Student: A glutamine on one helix of Vibrio ishigakensis aminodeoxychorismate lyase sits right against this antibody Fv's CDR-H3 loop.

The target is: MVLDINNHIVETTMANLFWVKGNTLYTPSIEKAGVAGIARRLVMIDAQNMGLKVIIGEFELDHLLSADQVFITNAILGIAPVTKITHKSFPIGIITRDLQERINSV

The starting design is: VH: EVQLVESGGGLVQPGGSLRLSCAASGFSSYTPDFHWVRQAPGKGLEWVASIETVGGRTSYADSVKGRFTISADTSKNTAYLQMNSLRAEDTAVYYCARKGVEEDGGYIILTGFAYWGQGTLVTVSS VL: DIQMTQSPSSLSASVGDRVTITCRASQSSSSYVAWYQQKPGKAPKLLIYSDDDLLSGVPSRFSGSRSGTDFTLTISSLQPEDFATYYCQQSSYSFRRTFGQGTKVEIK

Computed backbone of the complex, before any changes:
């Protein structure tokens, strides 16, 4: 999947992709993506500890495109907000910023 | 099979110290947190401390901050609560708890504290 | 911290009655609430998570709901085994957790 982060086009796997609708965090199931990272586990734990619901599974693209916030993870970026997917733009929201602060701090 | 076993409770004088342990078995990689919850005699539940074993992040209730330290040894799947400067109001049964997961229609959903140990009693009395 | 105020602090009811327990958060939050049952001398047991999701193995007579800062646990038809104390719990964005003070349910 090709994403736009701060006007840079980035390719990511589904296992590094997260989105928020209301108070629920979603991420694709790793059985299809094949890789589970430490950052992915920290995001799911931190989101739930913040009081969000966390759901892992298989989702249609339209589910992602209707999200309030989208972000990715990796060892270099930590949490990076996704501002555009195809034709749809996304804001940098408070949940994304709070998780970014939590994950990127010591 | 998921199990939590607390140990290390006992009688201690005010100002003393104790170290509690919580040994865990049967957990998946998606339930790595340990939580301590206490219950004073005849009182309700009070969250005490939490640790995220992936990354080592901790959090504490204000009533214990600066006196208690939560830690974990991931090689032993065990969490610890080091309790210093104990006070009479720390008298309680201390439970270890961990989060669970549910499966629903191909989805995996993180839950609340689905797993609890039997508790270990700490009595702080002169 | 968000304080969770449970009401009532205790109640008595007959088998078959509908019982409602309420938790009120001290301020508005997007955080979800969980509900626990605790019997004397036992560890708490998770019943409901994320406001209204029933944990597997918990009887369907239990349900949860949210309205603003009010969260409710309902037992649609009280059974003898439902004699227990019930607690709500909320987490905040600061990773702090707050339990309500508990509601003791006594069976007549």
């Amino acid at each position: 999947m090709v994403l736009d982060i701060n006007n840079h086009i980035v390719e990511t796997t589904m296992a590094n992709l997260f989105w928020v609708k209301g108070n629920t965090l979603y991420t694709p199931s790793i059985e299809k993506a094949g890789v589970a990272g430490i950052a992915r586990r920290l995001v799911m734990i931190d989101a739930q500890n913040m009081g969000l619901k966390v759901i892992i599974g298989e989702f249609e693209l339209d589910h992602l495109l209707s999200a309030d916030q989208v972000f990715i993870t990796n060892a270099i970026l930590g949490i990076a907000p996704v501002t555009k997917i195809t034709h749809k733009s996304f804001p940098i929201g408070i949940i994304t910023r709070d998780l970014q602060e939590r994950i990127n701090s010591v | 099979e998921v199990q939590l076993v607390e140990s290390g409770g006992g009688l201690v004088q005010p100002g003393g110290s104790l170290r509690l342990s919580c040994a865990a078995s049967g957990f998946s990689s998606y339930t790595p947190d340990f939580h301590w919850v206490r219950q004073a005699p005849g009182k309700g539940l009070e969250w005490v401390a939490s640790i995220e074993t992936v990354g080592g992040r901790t959090s504490y209730a204000d009533s214990v901050k600066g006196r208690f330290t939560i830690s974990a040894d991931t090689s032993k799947n065990t969490a610890y609560l080091q309790m210093n400067s104990l006070r009479a109001e720390d008298t309680a049964v201390y439970y270890c708890a961990r989060k669970g997961v549910e499966e629903d229609g191909g989805y995996i959903i993180l839950t609340g504290f689905a797993y609890w140990g039997q508790g270990t009693l700490v009595t702080v009395s002169s | 911290d968000i304080q969770m105020t449970q009401s009532p602090s205790s109640l008595s009811a007959s088998v078959g009655d509908r019982v409602t327990i309420t938790c009120r958060a001290s301020q508005s939050s997007s955080s979800y609430v969980a509900w626990y049952q605790q019997k004397p001398g036992k560890a708490p047991k998770l019943l409901i998570y994320s406001d209204d999701d029933l944990l597997s193995g918990v009887p369907s007579r239990f349900s949860g709901s949210r309205s603003g800062t009010d969260f409710t646990l309902t037992i649609s038809s009280l059974q003898p085994e439902d004699f227990a104390t019930y607690y709500c719990q909320q987490s905040s964005y600061s990773f702090r957790r707050t339990f309500g003070q508990g509601t003791k349910v006594e069976i007549k």

How should I read the results?

Tutor: Every structure and outcome is a model's prediction, untested by experiment. Numbering runs sequentially along each chain. Binder residues carry VH or VL; the rest, like that glutamine, Gln48, are the target's.

Student: How does predicted affinity respond to VL S31K/Y93R?

Tutor: It rises, making this mutant the working design. VL Arg93 trades contacts with Met50, Ile95 and Arg102 for a salt bridge to helical Asp98. VL Lys31 packs against Met50 and Gly51, replacing a hydrogen bond to the Met50 backbone. Either change could be responsible.

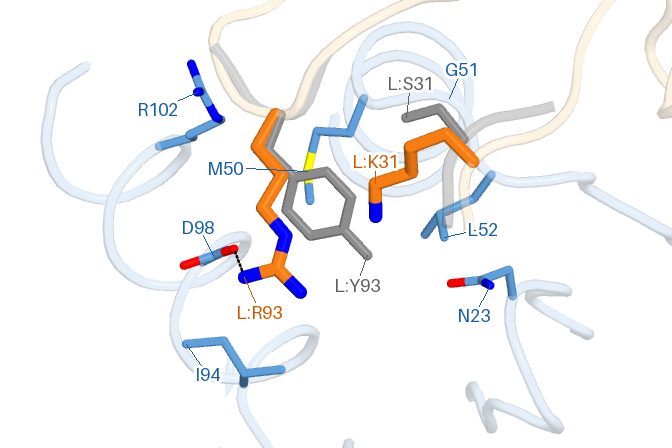
VL S31K/Y93R near Met50, Gly51 and Asp98, with old side chains gray, new ones orange and target residues blue. The close-ups each come from a single predicted structure, whose polar contacts are dashed; the text goes by what most predictions agree on, which may be fewer bonds.

Student: Would VH P32D leave binding unaffected?

Tutor: No, predicted binding improves, so we keep it. In CDR-H1, proline lay against Ile45; aspartate pairs with Arg41 on the same helix. That charge match probably outweighs losing VH Asp33's hydrogen bond to Asn49.

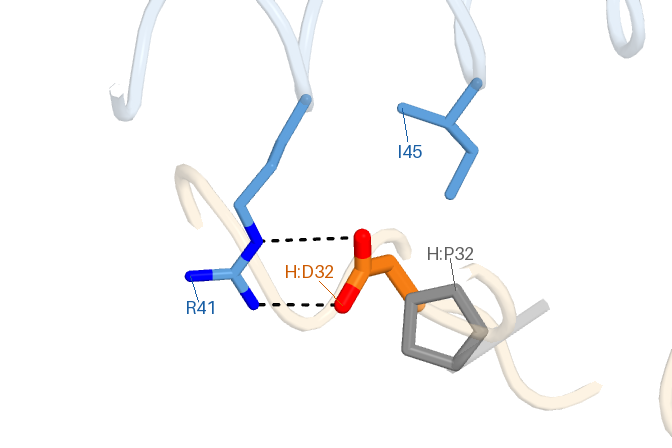
VH P32D beside Arg41 and Ile45.

Student: Would you expect VH Y107F/I108Q with VL S92A to loosen the hold?

Tutor: Yes, sharply, with no reliable pose predicted. VH Tyr107 covered Ile55, Gly57 and Phe59, while VH Ile108 packed and paired backbones with Ile56. VL Ser92 only grazed the target. Glutamine may suit that hydrophobic strand poorly, but the changes can't be separated.

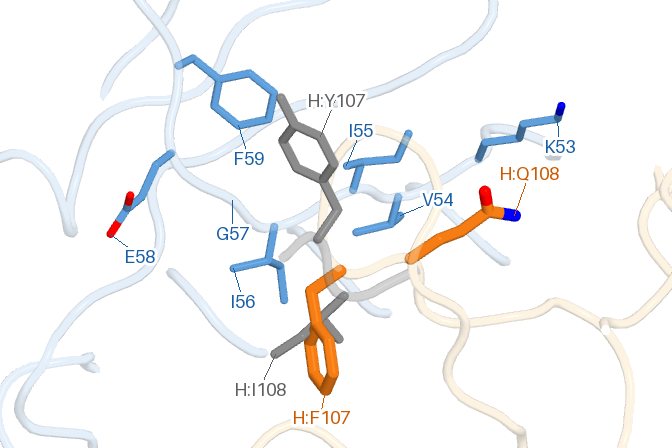
VH Y107F/I108Q by Ile55, Ile56, Gly57 and Phe59.

Student: Would VH E52N/T111M be a step backward?

Tutor: Yes, predicted binding worsens. VH Asn52 stays against Ile45 and removes a like charge near Asp46, but loses the hydrogen bond to Asn49. VH Met111 retains the backbone bond to Gln48. Packing on Leu42, Met50 and Ile55 also slips, leaving the cause uncertain.

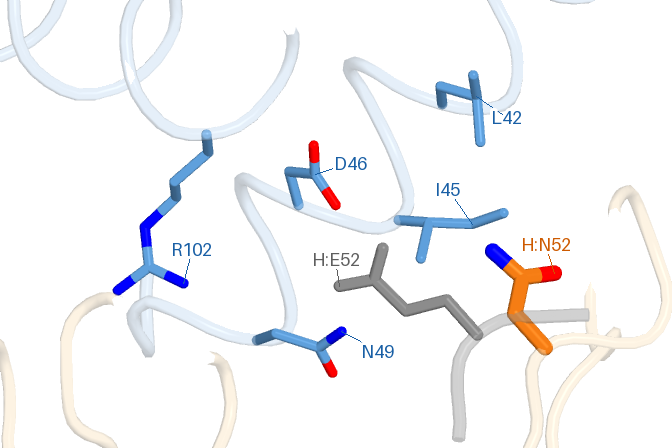
VH E52N near Ile45, Asp46 and Asn49.

Student: What about VH V54L/R57D with VL S50Q?

Tutor: Predicted affinity falls steeply, and no convincing pose emerges. VH Val54 nestled against Ile38, Arg41 and Leu42, VH Arg57 paired with Asp46, and VL Ser50 touched Lys53. The charge reversal could repel Asp46, though either larger side chain might also crowd its site.

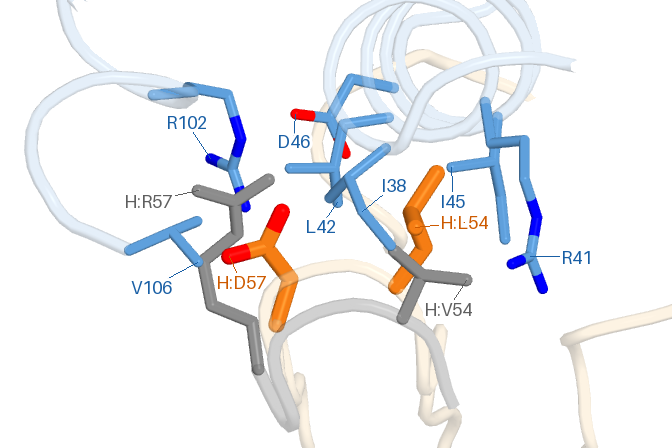
VH V54L/R57D overlaid on the earlier pose, near Ile38, Leu42 and Asp46.

Student: Is binding indifferent to VH E52D with VL S91D/R93N?

Tutor: No, it is predicted to strengthen, and this becomes the working design. In CDR-L3, VL Ser91 hardly reached the target; aspartate packs on Asn49 and pairs with Arg102, plausibly offsetting the Asp98 bridge lost with VL Arg93. The shorter VH Asp52 keeps Ile45 and escapes Asp46. It also loses the Asn49 bond, so that bond seems dispensable.

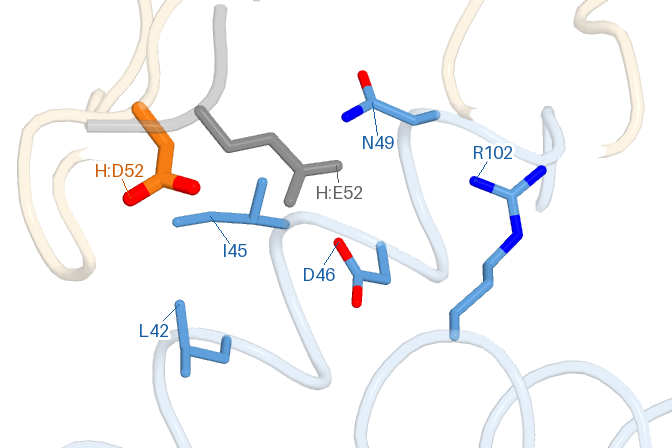
VH E52D near Ile45, Asp46 and Asn49.

Student: Does VH G55Y loosen the grip?

Tutor: No, the modelled grip is about the same, so glycine stays. It only brushed Leu42, whereas tyrosine rests on Leu42 and Val106. The contacts don't explain why that adds nothing.

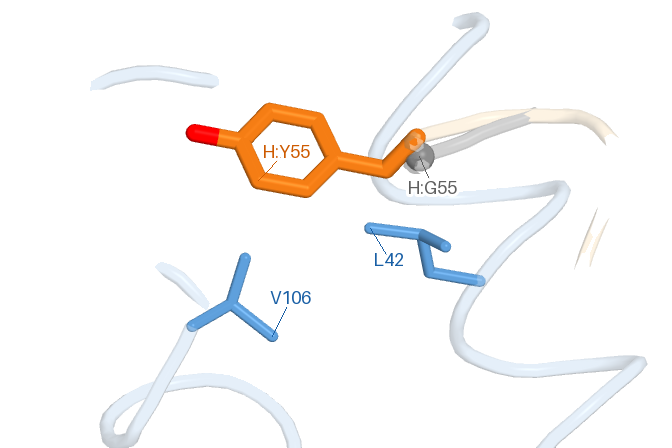
VH G55Y beside Leu42 and Val106.

Student: Is VH R57W with VL Y32L a setback?

Tutor: Yes, a large predicted one. VH Trp57 finds no stable contact, giving up the Asp46 salt bridge and packing on Leu42 and Val106. VL Leu32 still touches Gly51 and Leu52 and reaches Lys53, but loses Asn23 and the backbone bond to Met50. Both mutants that replace VH Arg57 fare badly, though neither isolates it.

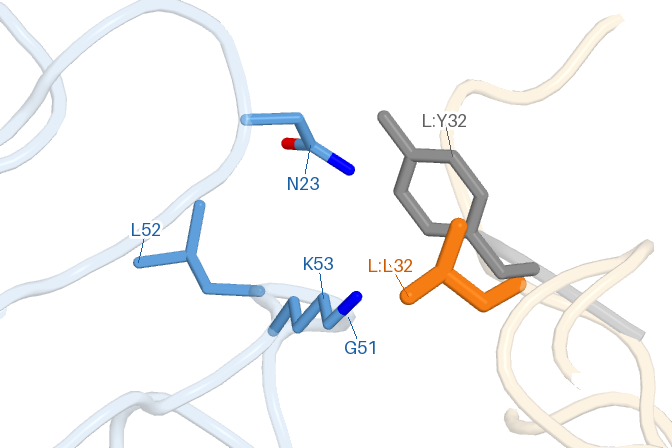
VL Y32L near Asn23, Gly51, Leu52 and Lys53, with the old binder overlaid on the new pose.

Student: What does VH Y30G do to affinity?

Tutor: Predicted affinity holds steady, and the working design stands. Tyrosine touched Ile56 and glycine makes no lasting contact, so this ring apparently contributes little.

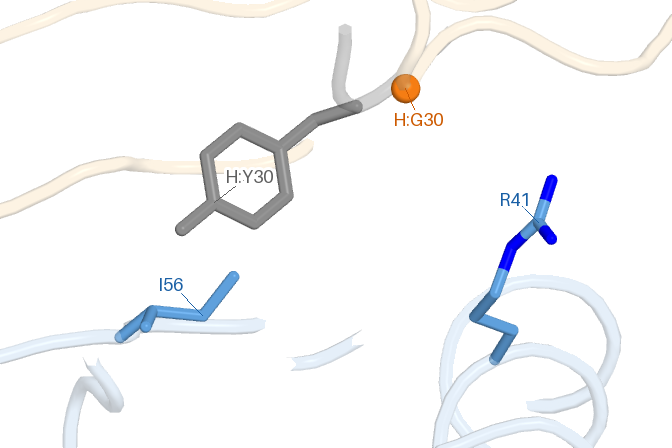
VH Y30G near Arg41 and Ile56.

Student: Would VH G106H with VL S50T/D91V leave binding as it is?

Tutor: No, predicted binding drops heavily and the pose shifts. VH His106 spreads over Ile55 through Phe59, where glycine made only glancing contact. But VL Thr50 loses serine's hydrogen bonds to Asn23, Gly51 and Lys53, and VL Val91 cannot pair with Arg102. Those polar losses may dominate, or the histidine may displace the loop.

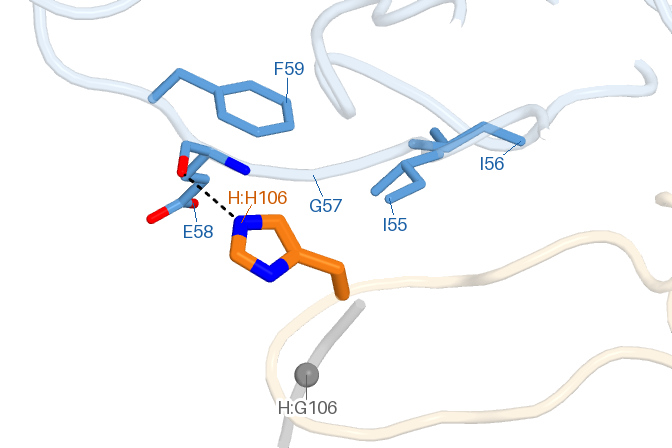
VH G106H along Ile55 through Phe59.

Student: Would you expect VL Y32F/F95G to weaken the hold?

Tutor: No, the predicted hold tightens, and both changes carry forward. VL Phe32 keeps tyrosine's packing and its backbone bond to Met50, and adds Ile95, a nonpolar neighbor suited to a ring without a hydroxyl. VL Gly95 gives up packing on Arg102, while VL Ser30 settles against Ile95 and Asp98. Neither change can claim sole credit.

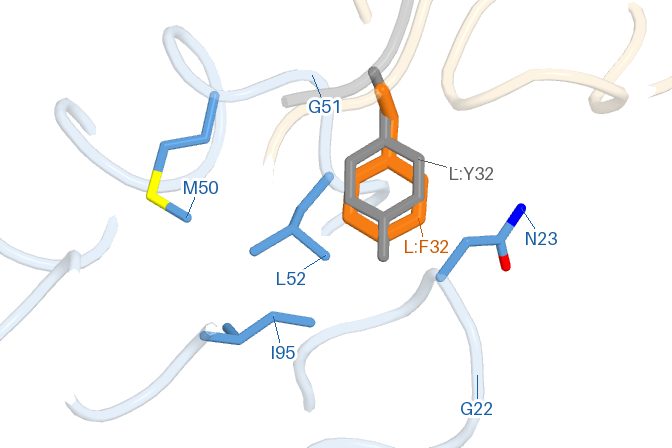
VL Y32F among Asn23, Met50, Leu52 and Ile95.

Student: Would VH S29F/D32N set us back?

Tutor: No, the prediction is more like standing still, so neither is kept. VH Phe29 packs on Ala33, Gly34 and Arg41, where serine only skimmed Arg41. VH Asn32 keeps Ile45 but turns the Arg41 salt bridge into a hydrogen bond. The effects may cancel, or a neutral partner may suffice.

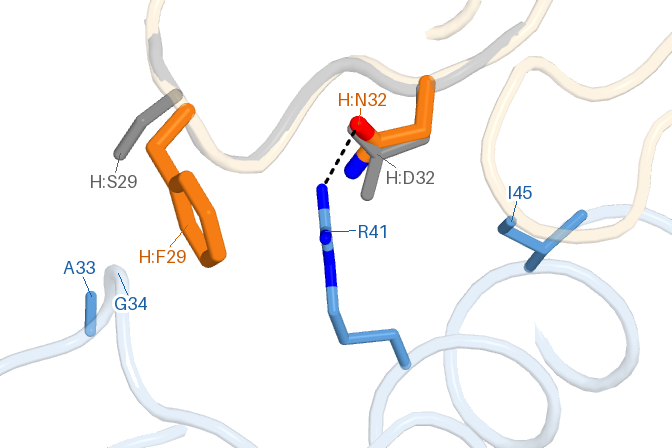
VH S29F/D32N near Ala33, Gly34, Arg41 and Ile45.

Student: How does affinity fare with VH V54Q/I109E and VL D91L?

Tutor: It plunges in the prediction, with no trustworthy pose. VH Val54's largely hydrophobic seat receives a polar group, VH Ile109's packing partner Lys53 faces an acid, and VL Leu91 cannot form the Arg102 bridge. Any of these could matter.

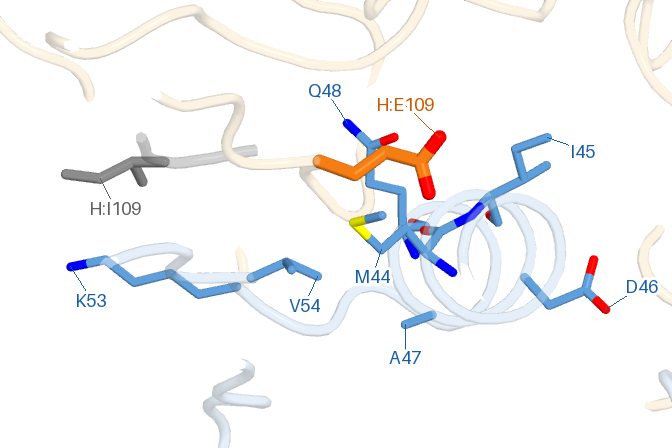
VH I109E overlaid on the earlier pose, near Gln48, Lys53 and Val54.

Student: Is it true that VL S30D/S50K leaves binding alone?

Tutor: No, predicted binding falls drastically, without a dependable pose. VL Ser30 hydrogen-bonded to Asp98, which aspartate would probably repel. VL Ser50 fitted closely among Asn23, Gly51 and Lys53, where lysine brings both bulk and a like charge.

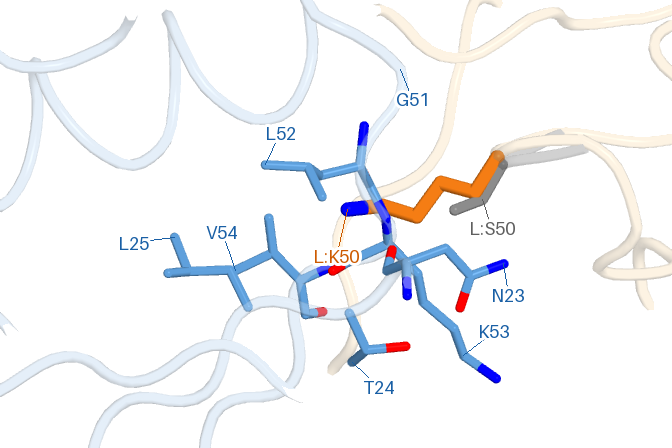
VL S50K overlaid on the earlier pose, near Asn23, Gly51 and Lys53.

Student: Does VH Y30F with VL S30W loosen things?

Tutor: No, the predicted hold is essentially unchanged, and we keep neither. VH Phe30 still touches Ile56. VL Trp30 retains the Asp98 bond and adds Met50 and Leu52, but VL Phe32 loses Ile95, so the gain may be offset.

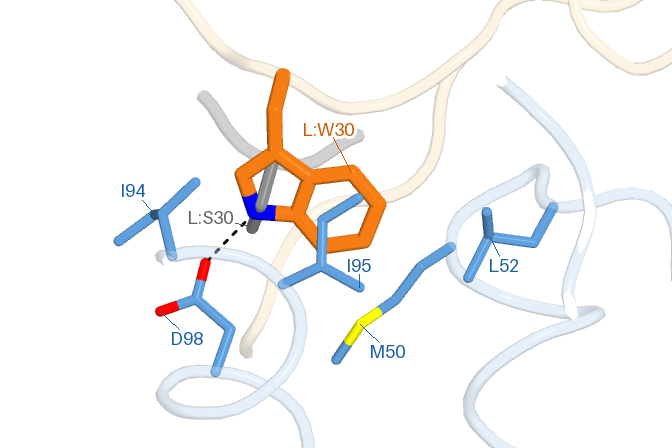
VL S30W among Met50, Leu52, Ile94, Ile95 and Asp98.

Student: Would VH I109F/L110T with VL D52N be a step backward?

Tutor: Yes, predicted binding is far worse, and the pose moves. VH Leu110 lay among Met44, Gln48, Val54 and Ile56; the smaller, polar threonine loses them all. VH Phe109 leaves Lys53 and takes over the backbone pairing with Val54, suggesting the loop slips along the strand. VL Asn52 loses aspartate's bond to Asn23.

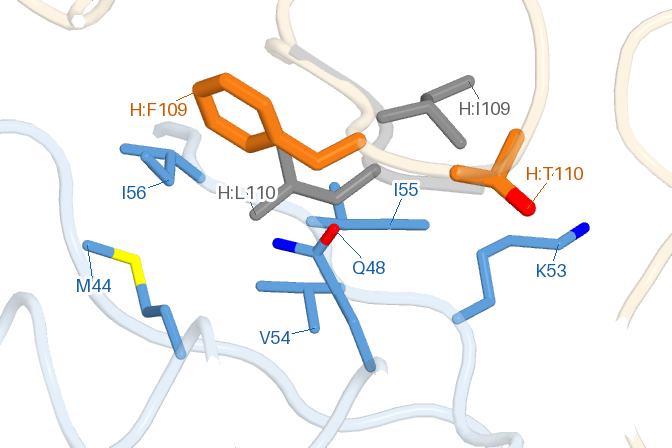
VH I109F/L110T near Met44, Gln48, Val54 and Ile56.

Student: Which design comes out best overall?

Tutor: The one carrying VH P32D/E52D and VL S31K/Y32F/S91D/Y93N/F95G. It has a confidently modelled interface and far better predicted binding than the start.

Its sequence is: VH: EVQLVESGGGLVQPGGSLRLSCAASGFSSYTDDFHWVRQAPGKGLEWVASIDTVGGRTSYADSVKGRFTISADTSKNTAYLQMNSLRAEDTAVYYCARKGVEEDGGYIILTGFAYWGQGTLVTVSS VL: DIQMTQSPSSLSASVGDRVTITCRASQSSSKFVAWYQQKPGKAPKLLIYSDDDLLSGVPSRFSGSRSGTDFTLTISSLQPEDFATYYCQQDSNSGRRTFGQGTKVEIK

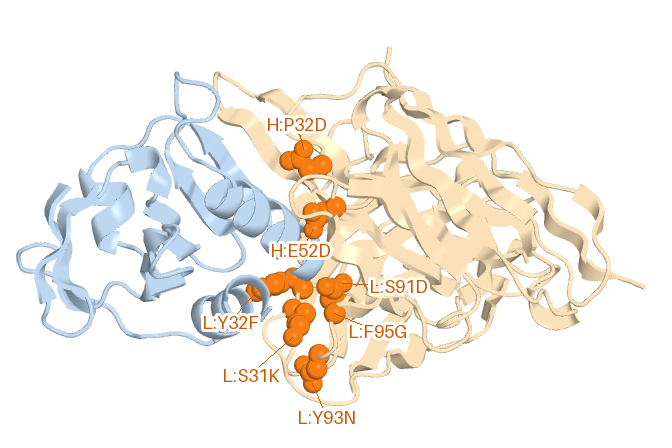
The final complex, with the target pale blue, the binder pale orange and changed side chains as orange spheres.

Student: So what does this target want?

Tutor: The predictions favor a CDR-H3 that hydrogen-bonds to Gln48 and pairs with the strand from Val54 to Ile56, with hydrophobic side chains at VH Ile108, Ile109 and Leu110 and aromatic VH Tyr107. They favor matched charges: VH Asp32 for Arg41, VH Arg57 for Asp46, VL Asp91 for Arg102 and VL Lys31 for Asp98. Compact VH Val54, small polar VL Ser50 and aromatic VL Phe32 complete the fit.

They argue against like charges facing Asp46, Asp98 or Lys53, polar replacements in the hydrophobic contacts, and extra bulk at VH Val54 or VL Ser50, though those warnings rest on combined changes. Adding rings at the interface's edge brings no predicted gain.